The target is a Ubiquitin Mut7-C domain-containing protein from Pseudomonadota.

Target sequence: MRITFKLFATLTDYLPADARRSNQLSLEVSPDAPISQIIEPFGLPPKLVHLVLVNGKYVEPDKRMSTTLSEGDVLAIWPPIAGG

Starting nanobody, numbered sequentially rather than by an antibody scheme: QVQLVESGGGLVQAGGSLRLSCAASGRTSSIKNVGWFRQAPGKEREIVGAISLSSDVIYYADSVRGRVTISRDYAQNTVYLQMNSLKPEDTAVYYCAAASWNNLVLFNYRDPYIYWGQGTQVTVSS

Computed backbone of the complex, before any changes:
């Protein structure tokens, strides 16, 4: 199953160089993998994983361990943005 | 502690296919990710793709997206790179590498790939 994984703001430092300008990665994931399992291999600092969106829709922290994705979904992560 | 051996390289005509293998031995329980890298003459080494061994999340670099597939044989501790529609610009030495901690593709941070194979030459003729 293919998804697009996007990292925003300071999280773009965690992308490989050829993906940093587009801020996205093409991933292949298991249809049974929850969001937490999909993002875990990237080693993101937990304090920077503030907003998690699937196709623009917010996923609450307590649901990230059980929410799975569908083919072509966009998983996006935003860090906290100071001053709002 | 971990040994990686690549195989399957060789000479192939443009448009052809090759399957590379990365066999791991030693303390393989410590491996978190396996990455495929390549280095063409006079160029920096670049990632082709990587697989998480715990979650089977697979990353593909944009330069090869749609032309390569990474898979693994769990029973044989082997990771494969299937390359199709090969182009002369794919000519390079291909390496597999293993990471001992969670960092699938983050090279602007501490590079997690500390175990490297010897490399296998892939040559794509026009």
């Amino acid at each position: 199953m293919r998804i697009t994984f996007k990292l925003f703001a300071t999280l773009t430092d965690y992308l490989p160089a050829d993906a940093r300008r587009s801020n996205q990665l093409s991933l292949e994931v298991s249809p049974d993998a929850p969001i937490s399992q999909i993002i875990e291999p990237f080693g993101l600092p937990p304090k920077l994983v503030h907003l998690v969106l699937v196709n623009g829709k917010y996923v609450e922290p307590d649901k990230r361990m059980s929410t799975t994705l569908s083919e072509g979904d966009v998983l996006a992560i935003w860090p906290p943005i100071a001053g709002g | 502690q971990v040994q990686l051996v690549e195989s399957g390289g060789g000479l192939v005509q443009a448009g052809g296919s090759l399957r590379l293998s990365c066999a791991a031995s030693g303390r393989t329980s410590s491996i978190k990710n396996v990455g495929w890298f390549r280095q063409a003459p006079g160029k920096e080494r670049e990632i082709v793709g990587a697989i998480s061994l715990s979650s089977d999340v697979i990353y593909y670099a944009d330069s090869v997206r749609g032309r390569v597939t990474i898979s693994r044989d769990y029973a044989q501790n082997t990771v494969y790179l299937q390359m199709n529609s090969l182009k002369p610009e794919d000519t390079a030495v291909y390496y597999c590498a293993a990471a001992s901690w969670n960092n699938l593709v983050l090279f602007n941070y501490r590079d997690p790939y500390i175990y490297w194979g010897q490399g296998t030459q892939v040559t794509v003729s026009s």

All structures and binding effects here are computed predictions, not laboratory measurements.

Q: Binder D56 grazes target E28, and binder Y59 rests on target L25 and L27. Is swapping D to Q at position 56 and Y to I at position 59 likely to strengthen binding?

A: Yes, likely, and this mutant becomes the baseline. The binder shifts, I59 adds target F42 to both leucines, and Q56 stays peripheral. A compact, branched side chain may suit this hydrophobic patch, though neither swap is tested alone.

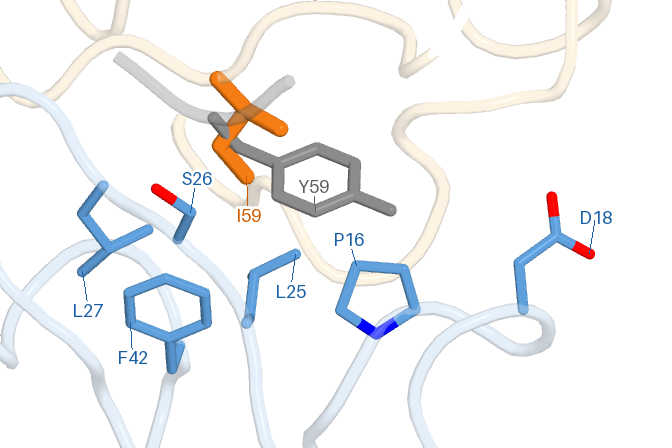
Y to I at position 59 near target L25, L27 and F42, with the old side chain gray, the new orange and target residues blue. Only one of the repeated predictions is pictured each time, with dashes for its possible hydrogen bonds; only those that persist from model to model count as bonds in the text.

Q: Binder N102 skims target E40 and P41, while binder L104 lies against P41 and shares a backbone hydrogen bond with it. Does swapping N to D at position 102 and L to M at position 104 weaken binding?

A: Yes, it is predicted to. M104 keeps its contacts and adds target F42, while D102 only brushes P41. An acid near target E40 may be the liability.

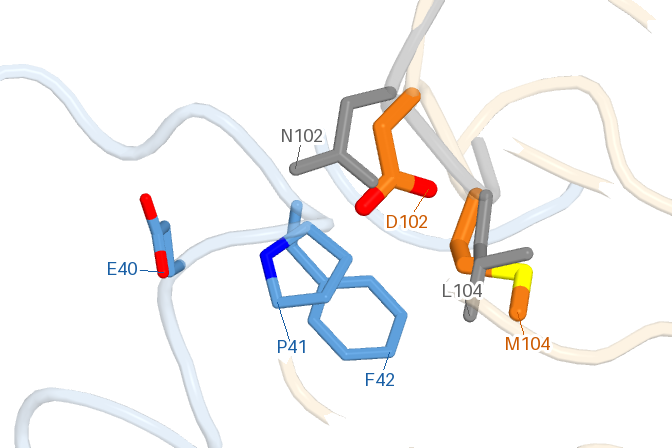
The swaps at 102 and 104, with target E40, P41 and F42.

Q: Binder S52 sits against target P41, and binder S54 hydrogen-bonds to target E40. What is the expected outcome of S to L at position 52 with S to H at position 54?

A: Probably greatly diminished binding. No reliable bound arrangement emerges, perhaps because these CDR2 sites lack room for larger side chains.

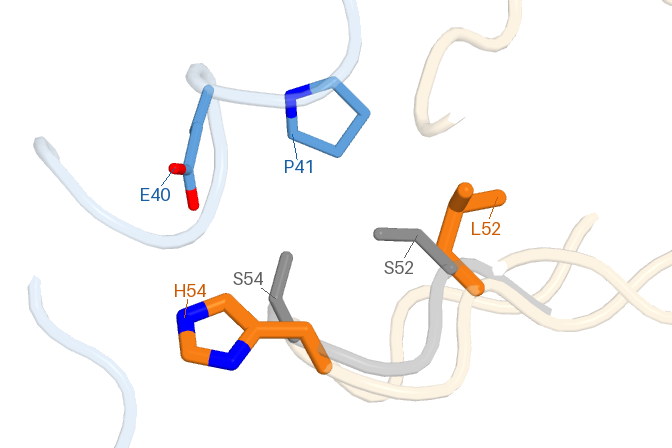
The swaps at 52 and 54, with target E40 and P41.

Q: Binder V57 nestles among target L27, I38 and P41, and binder N108 hydrogen-bonds to target D18. After V to T at position 57 and N to H at position 108, how well does the nanobody bind?

A: Probably much less well. T57 keeps L27 but trades its other packing for a hydrogen bond to the I38 backbone, and H108 merely grazes target Y14. A hydroxyl may be costly in the greasy surroundings of position 57.

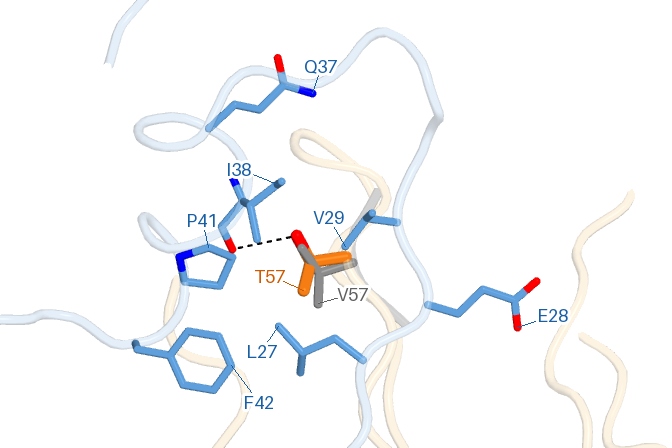
V to T at position 57, with target L27, I38 and P41.

Q: Binder S54 hydrogen-bonds to target E40. Binder S55 touches target Q37 and P41, its backbone bonding to Q37. Would S to Y at position 54 and S to R at position 55 hurt the grip?

A: Yes, predicted binding weakens sharply. R55 forms a salt bridge with E40, but the binder shifts and both hydrogen bonds disappear. The added bulk seems to outweigh the charge pairing.

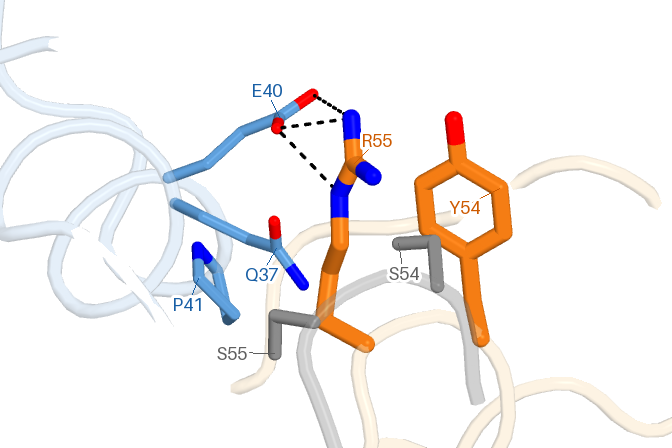
The swaps at 54 and 55, with target Q37, E40 and P41.

Q: Binder S52 meets target P41, and binder F107 leans on target P16. Which binds more tightly, the baseline or a mutant with S to A at position 52 and F to M at position 107?

A: The baseline, in the prediction. A52 still meets P41, but M107 leaves P16 and only skims target D13 and R20. Losing an aromatic ring against proline plausibly contributes.

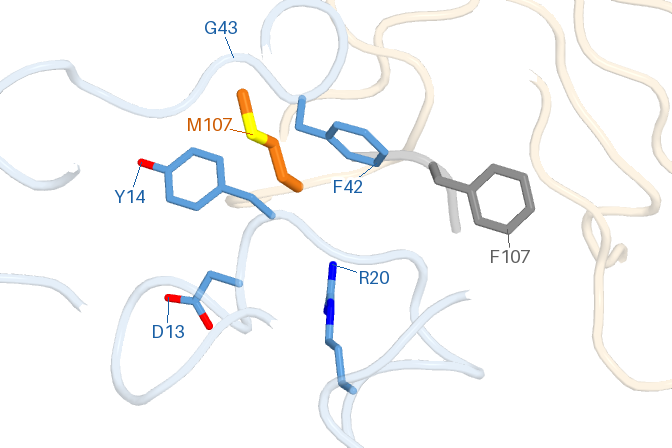
F to M at position 107 near target D13 and R20, with the old binder laid onto the new pose.

Q: Binder I59 contacts target L25, L27 and F42, and binder N103 brushes target P41, F42 and G43. Is I to M at position 59 with N to D at position 103 likely to strengthen binding?

A: No, it probably weakens it. The binder shifts, M59 retains only L25, and D103 makes no lasting contact. Flexible methionine may fill the patch less snugly.

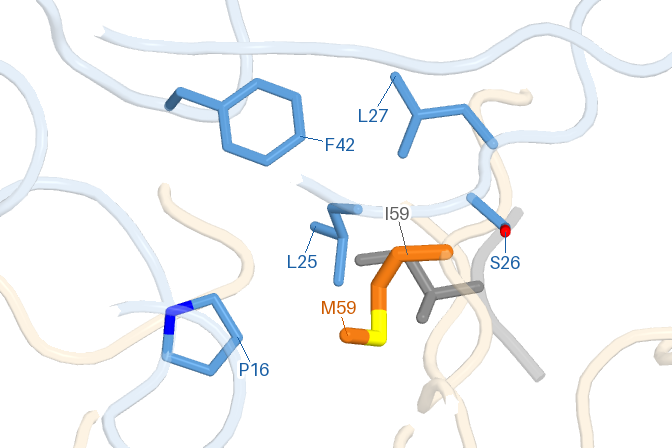
I to M at position 59, with target L25, L27 and F42.

Q: Binder S55 lies against target Q37 and P41, and binder I59 against target L25, L27 and F42. Does S to D at position 55 with I to F at position 59 weaken binding?

A: Yes, severely in the prediction, which yields no dependable complex. An acid near target E40 or a rigid ring at 59 could be responsible, but there are no contacts to check.

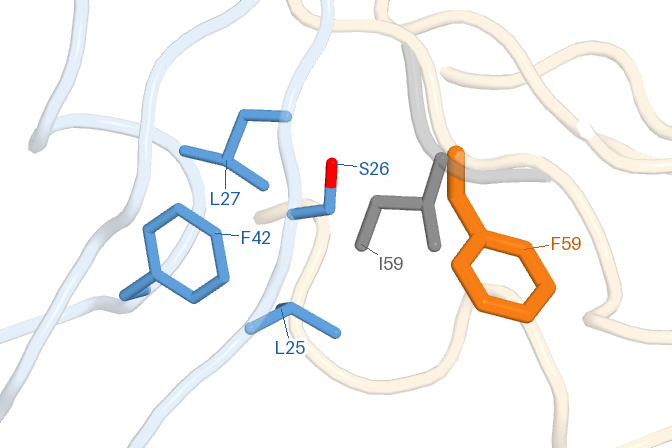
I to F at position 59 near target L25, L27 and F42, with the mutant laid onto the earlier pose.

Q: Binder I58 touches target E28 and pairs with its backbone, while binder N103 grazes target P41 through G43. What outcome is expected from I to V at position 58 and N to Q at position 103?

A: Probably diminished binding. V58 preserves both interactions and Q103 settles against target G43. The cost may lie elsewhere, as contacts with target Q37, E40 and F42 are lost.

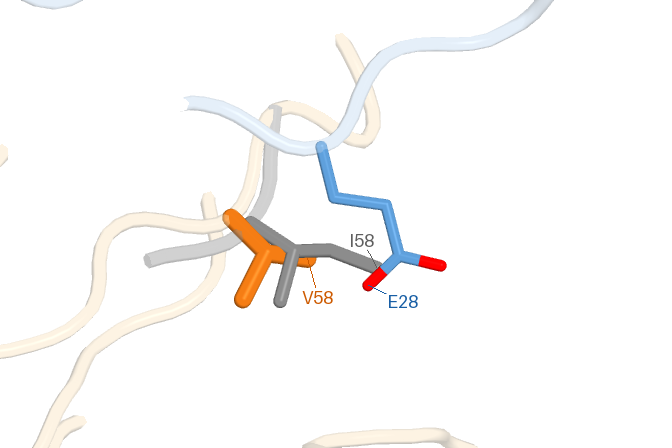
I to V at position 58, with target E28.

Q: Binder L104 holds target P41 through side chain and backbone, and binder Y109 just reaches target A17. After L to M at position 104 and Y to E at position 109, how well does the nanobody bind?

A: Probably better than before, so both swaps join the baseline. M104 keeps P41 and adds target F42, while E109 has no stable partner. Methionine's reach may help, but it also appeared in the unsuccessful D102 mutant, so the accompanying swap matters.

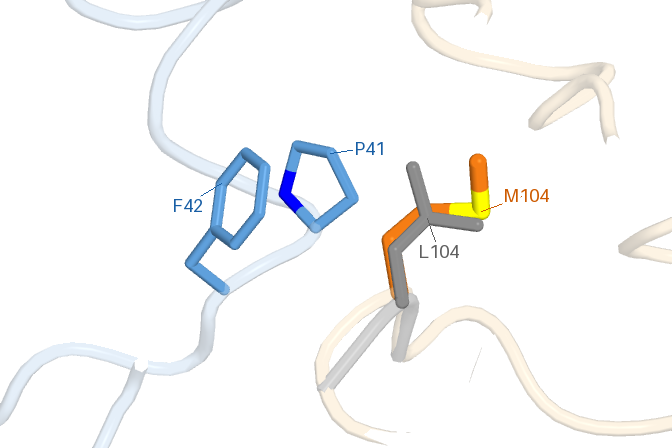
L to M at position 104, with target P41 and F42.

Q: Binder S52 touches target P41, and binder N102 now hydrogen-bonds to target E40. Would S to G at position 52 and N to D at position 102 hurt the grip?

A: Yes, modelled binding falls steeply. G52 loses P41, and D102 puts a negative charge beside E40. Lost packing and repulsion are both plausible causes.

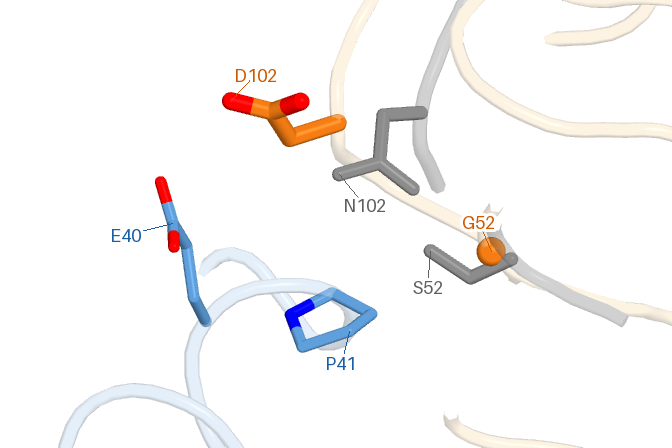
The swaps at 52 and 102, with target E40 and P41.

Q: Binder I58 pairs with target E28, and binder F107 covers target P16. Which binds more tightly, the baseline or a mutant with I to L at position 58 and F to T at position 107?

A: The baseline, by a wide predicted margin. L58 retains the E28 contacts, T107 moves to target Y14, and binder M104 loses target F42. Suspicion again falls on the missing ring.

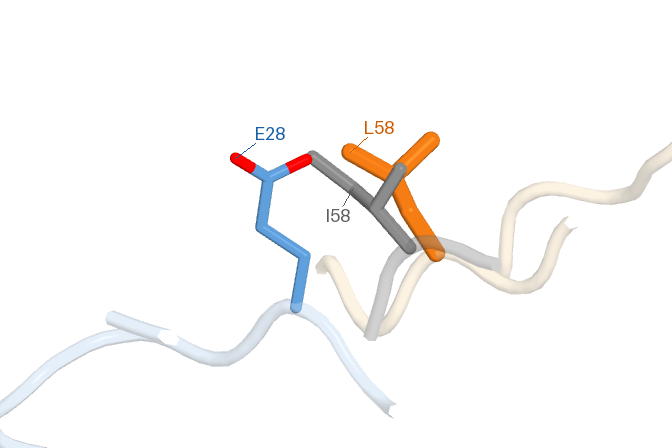
I to L at position 58, with target E28.

Q: Binder N102 hydrogen-bonds to target E40, and binder N103 skims target P41. Is N to L at position 102 with N to T at position 103 likely to strengthen binding?

A: No, it probably weakens it greatly. L102 presses against E40, T103 makes only glancing contacts, and binder M104 and V105 both lose target F42. The swaps may unsettle this CDR3 stretch.

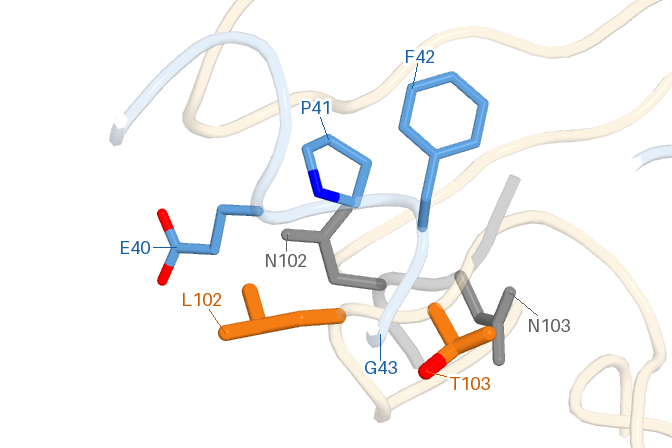
The swaps at 102 and 103, with target E40 through G43.

Q: Binder W101 and P112 make no lasting target contact. Does W to Q at position 101 with P to A at position 112 weaken binding?

A: No, predicted binding strengthens, and this mutant becomes the baseline. Neither new residue engages the target, and binder N102 loses its hydrogen bond to target E40. The contacts do not explain the gain.

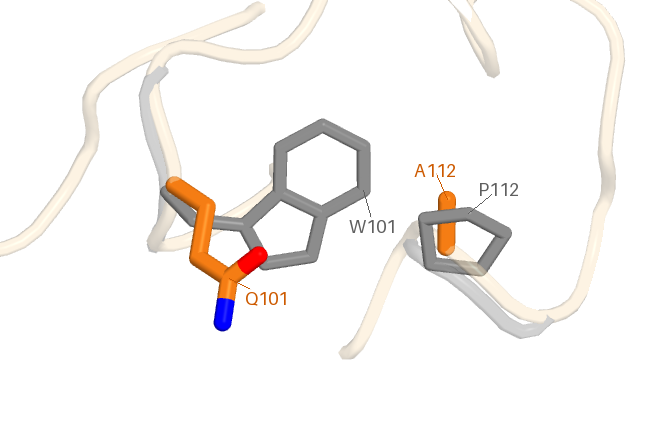
The swaps at 101 and 112, with no target residue close enough to draw.

Q: Binder S55 contacts target Q37 and P41, and binder V105 contacts target Y14 and F42. What outcome is expected from S to V at position 55 and V to L at position 105?

A: Probably far weaker binding. V55 keeps its packing but loses the backbone hydrogen bond to Q37, and L105 exchanges F42 for target L15 and P16. Either larger side chain may fit poorly.

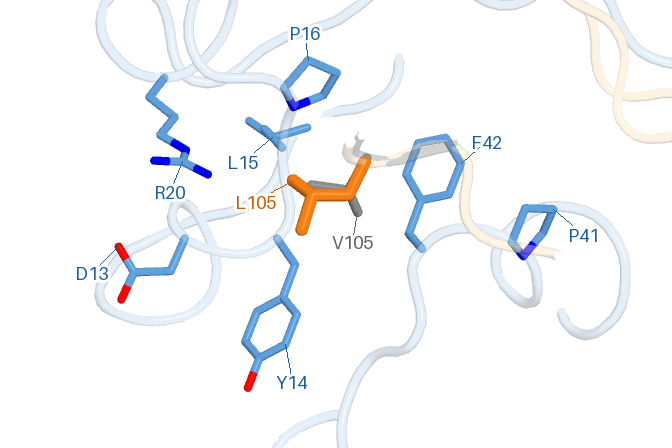
V to L at position 105, with target Y14, L15, P16 and F42.

Q: Binder S100 has no stable target contact, and binder N108 now only brushes target D18. After S to T at position 100 and N to D at position 108, how well does the nanobody bind?

A: Probably about as well as before, and the baseline stays. T100 remains unengaged, while D108 sits near the like-charged D18. Water may screen the repulsion at this edge.

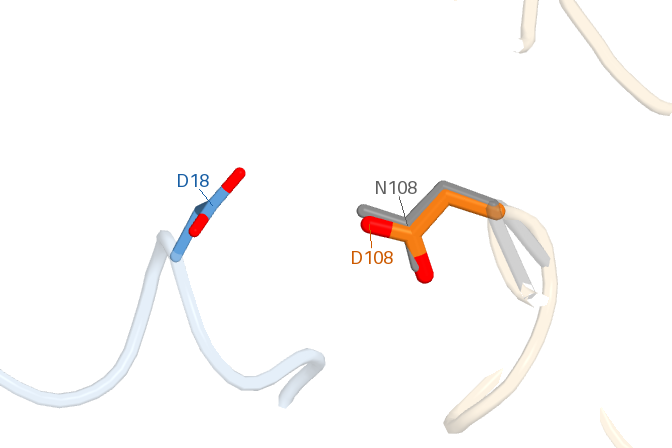
N to D at position 108, with target D18.

Q: Binder S55 meets target Q37 and P41, and binder F107 meets target P16. Would S to L at position 55 and F to V at position 107 hurt the grip?

A: Yes, a large loss is predicted, with no trustworthy placement of the binder. Crowding at 55 and losing the ring at 107 would both fit earlier mutants.

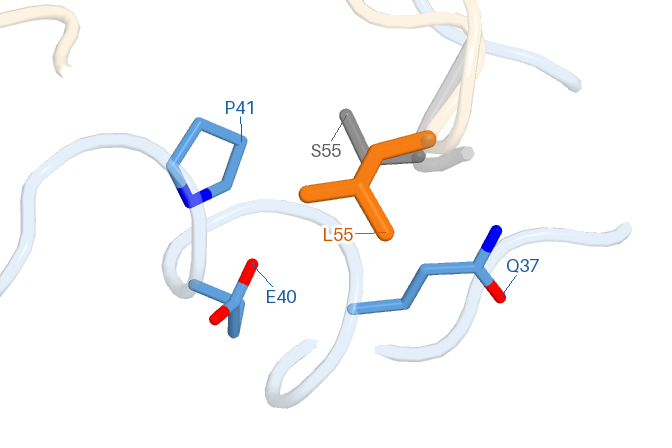
S to L at position 55, with target Q37, E40 and P41.

The best design carries Q56, I59, Q101, M104, E109 and A112, and is predicted to bind far better than the starting nanobody.

Final sequence: QVQLVESGGGLVQAGGSLRLSCAASGRTSSIKNVGWFRQAPGKEREIVGAISLSSQVIIYADSVRGRVTISRDYAQNTVYLQMNSLKPEDTAVYYCAAASQNNMVLFNERDAYIYWGQGTQVTVSS

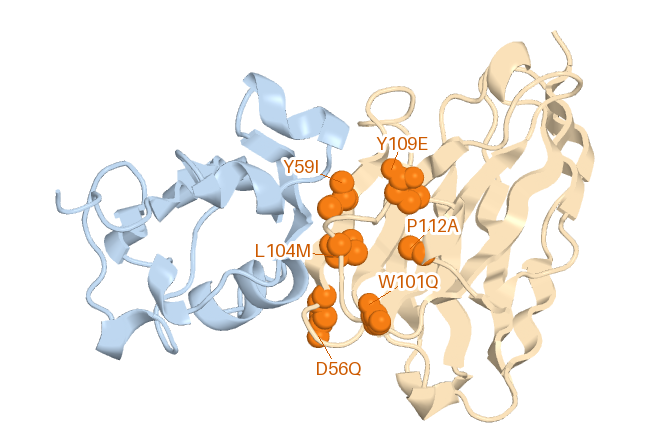
The final complex, with the target pale blue, the binder pale orange and changed side chains as orange spheres.

The predictions favor a closely fitted hydrophobic surface around target P41 and F42. In the binder's CDR2, that means small serines at 52, 54 and 55, with branched V57 and I59 against target L27 and its neighbors. Binder I58 pairs with the backbone of target E28, while framework Y60 and R65 hydrogen-bond to target E28 and S26. In CDR3, they favor neutral, polar N102, a long hydrophobic M104 across target P41 and F42, compact V105 against target Y14 and F42, and aromatic F107 on target P16.

They disfavor bulk at binder positions 52, 54 and 55, polarity at 57, an acid near target E40, and removal of the ring at 107. Residues outside the contact surface are also worth varying. Because every mutant carries two swaps, each single-position preference remains an inference.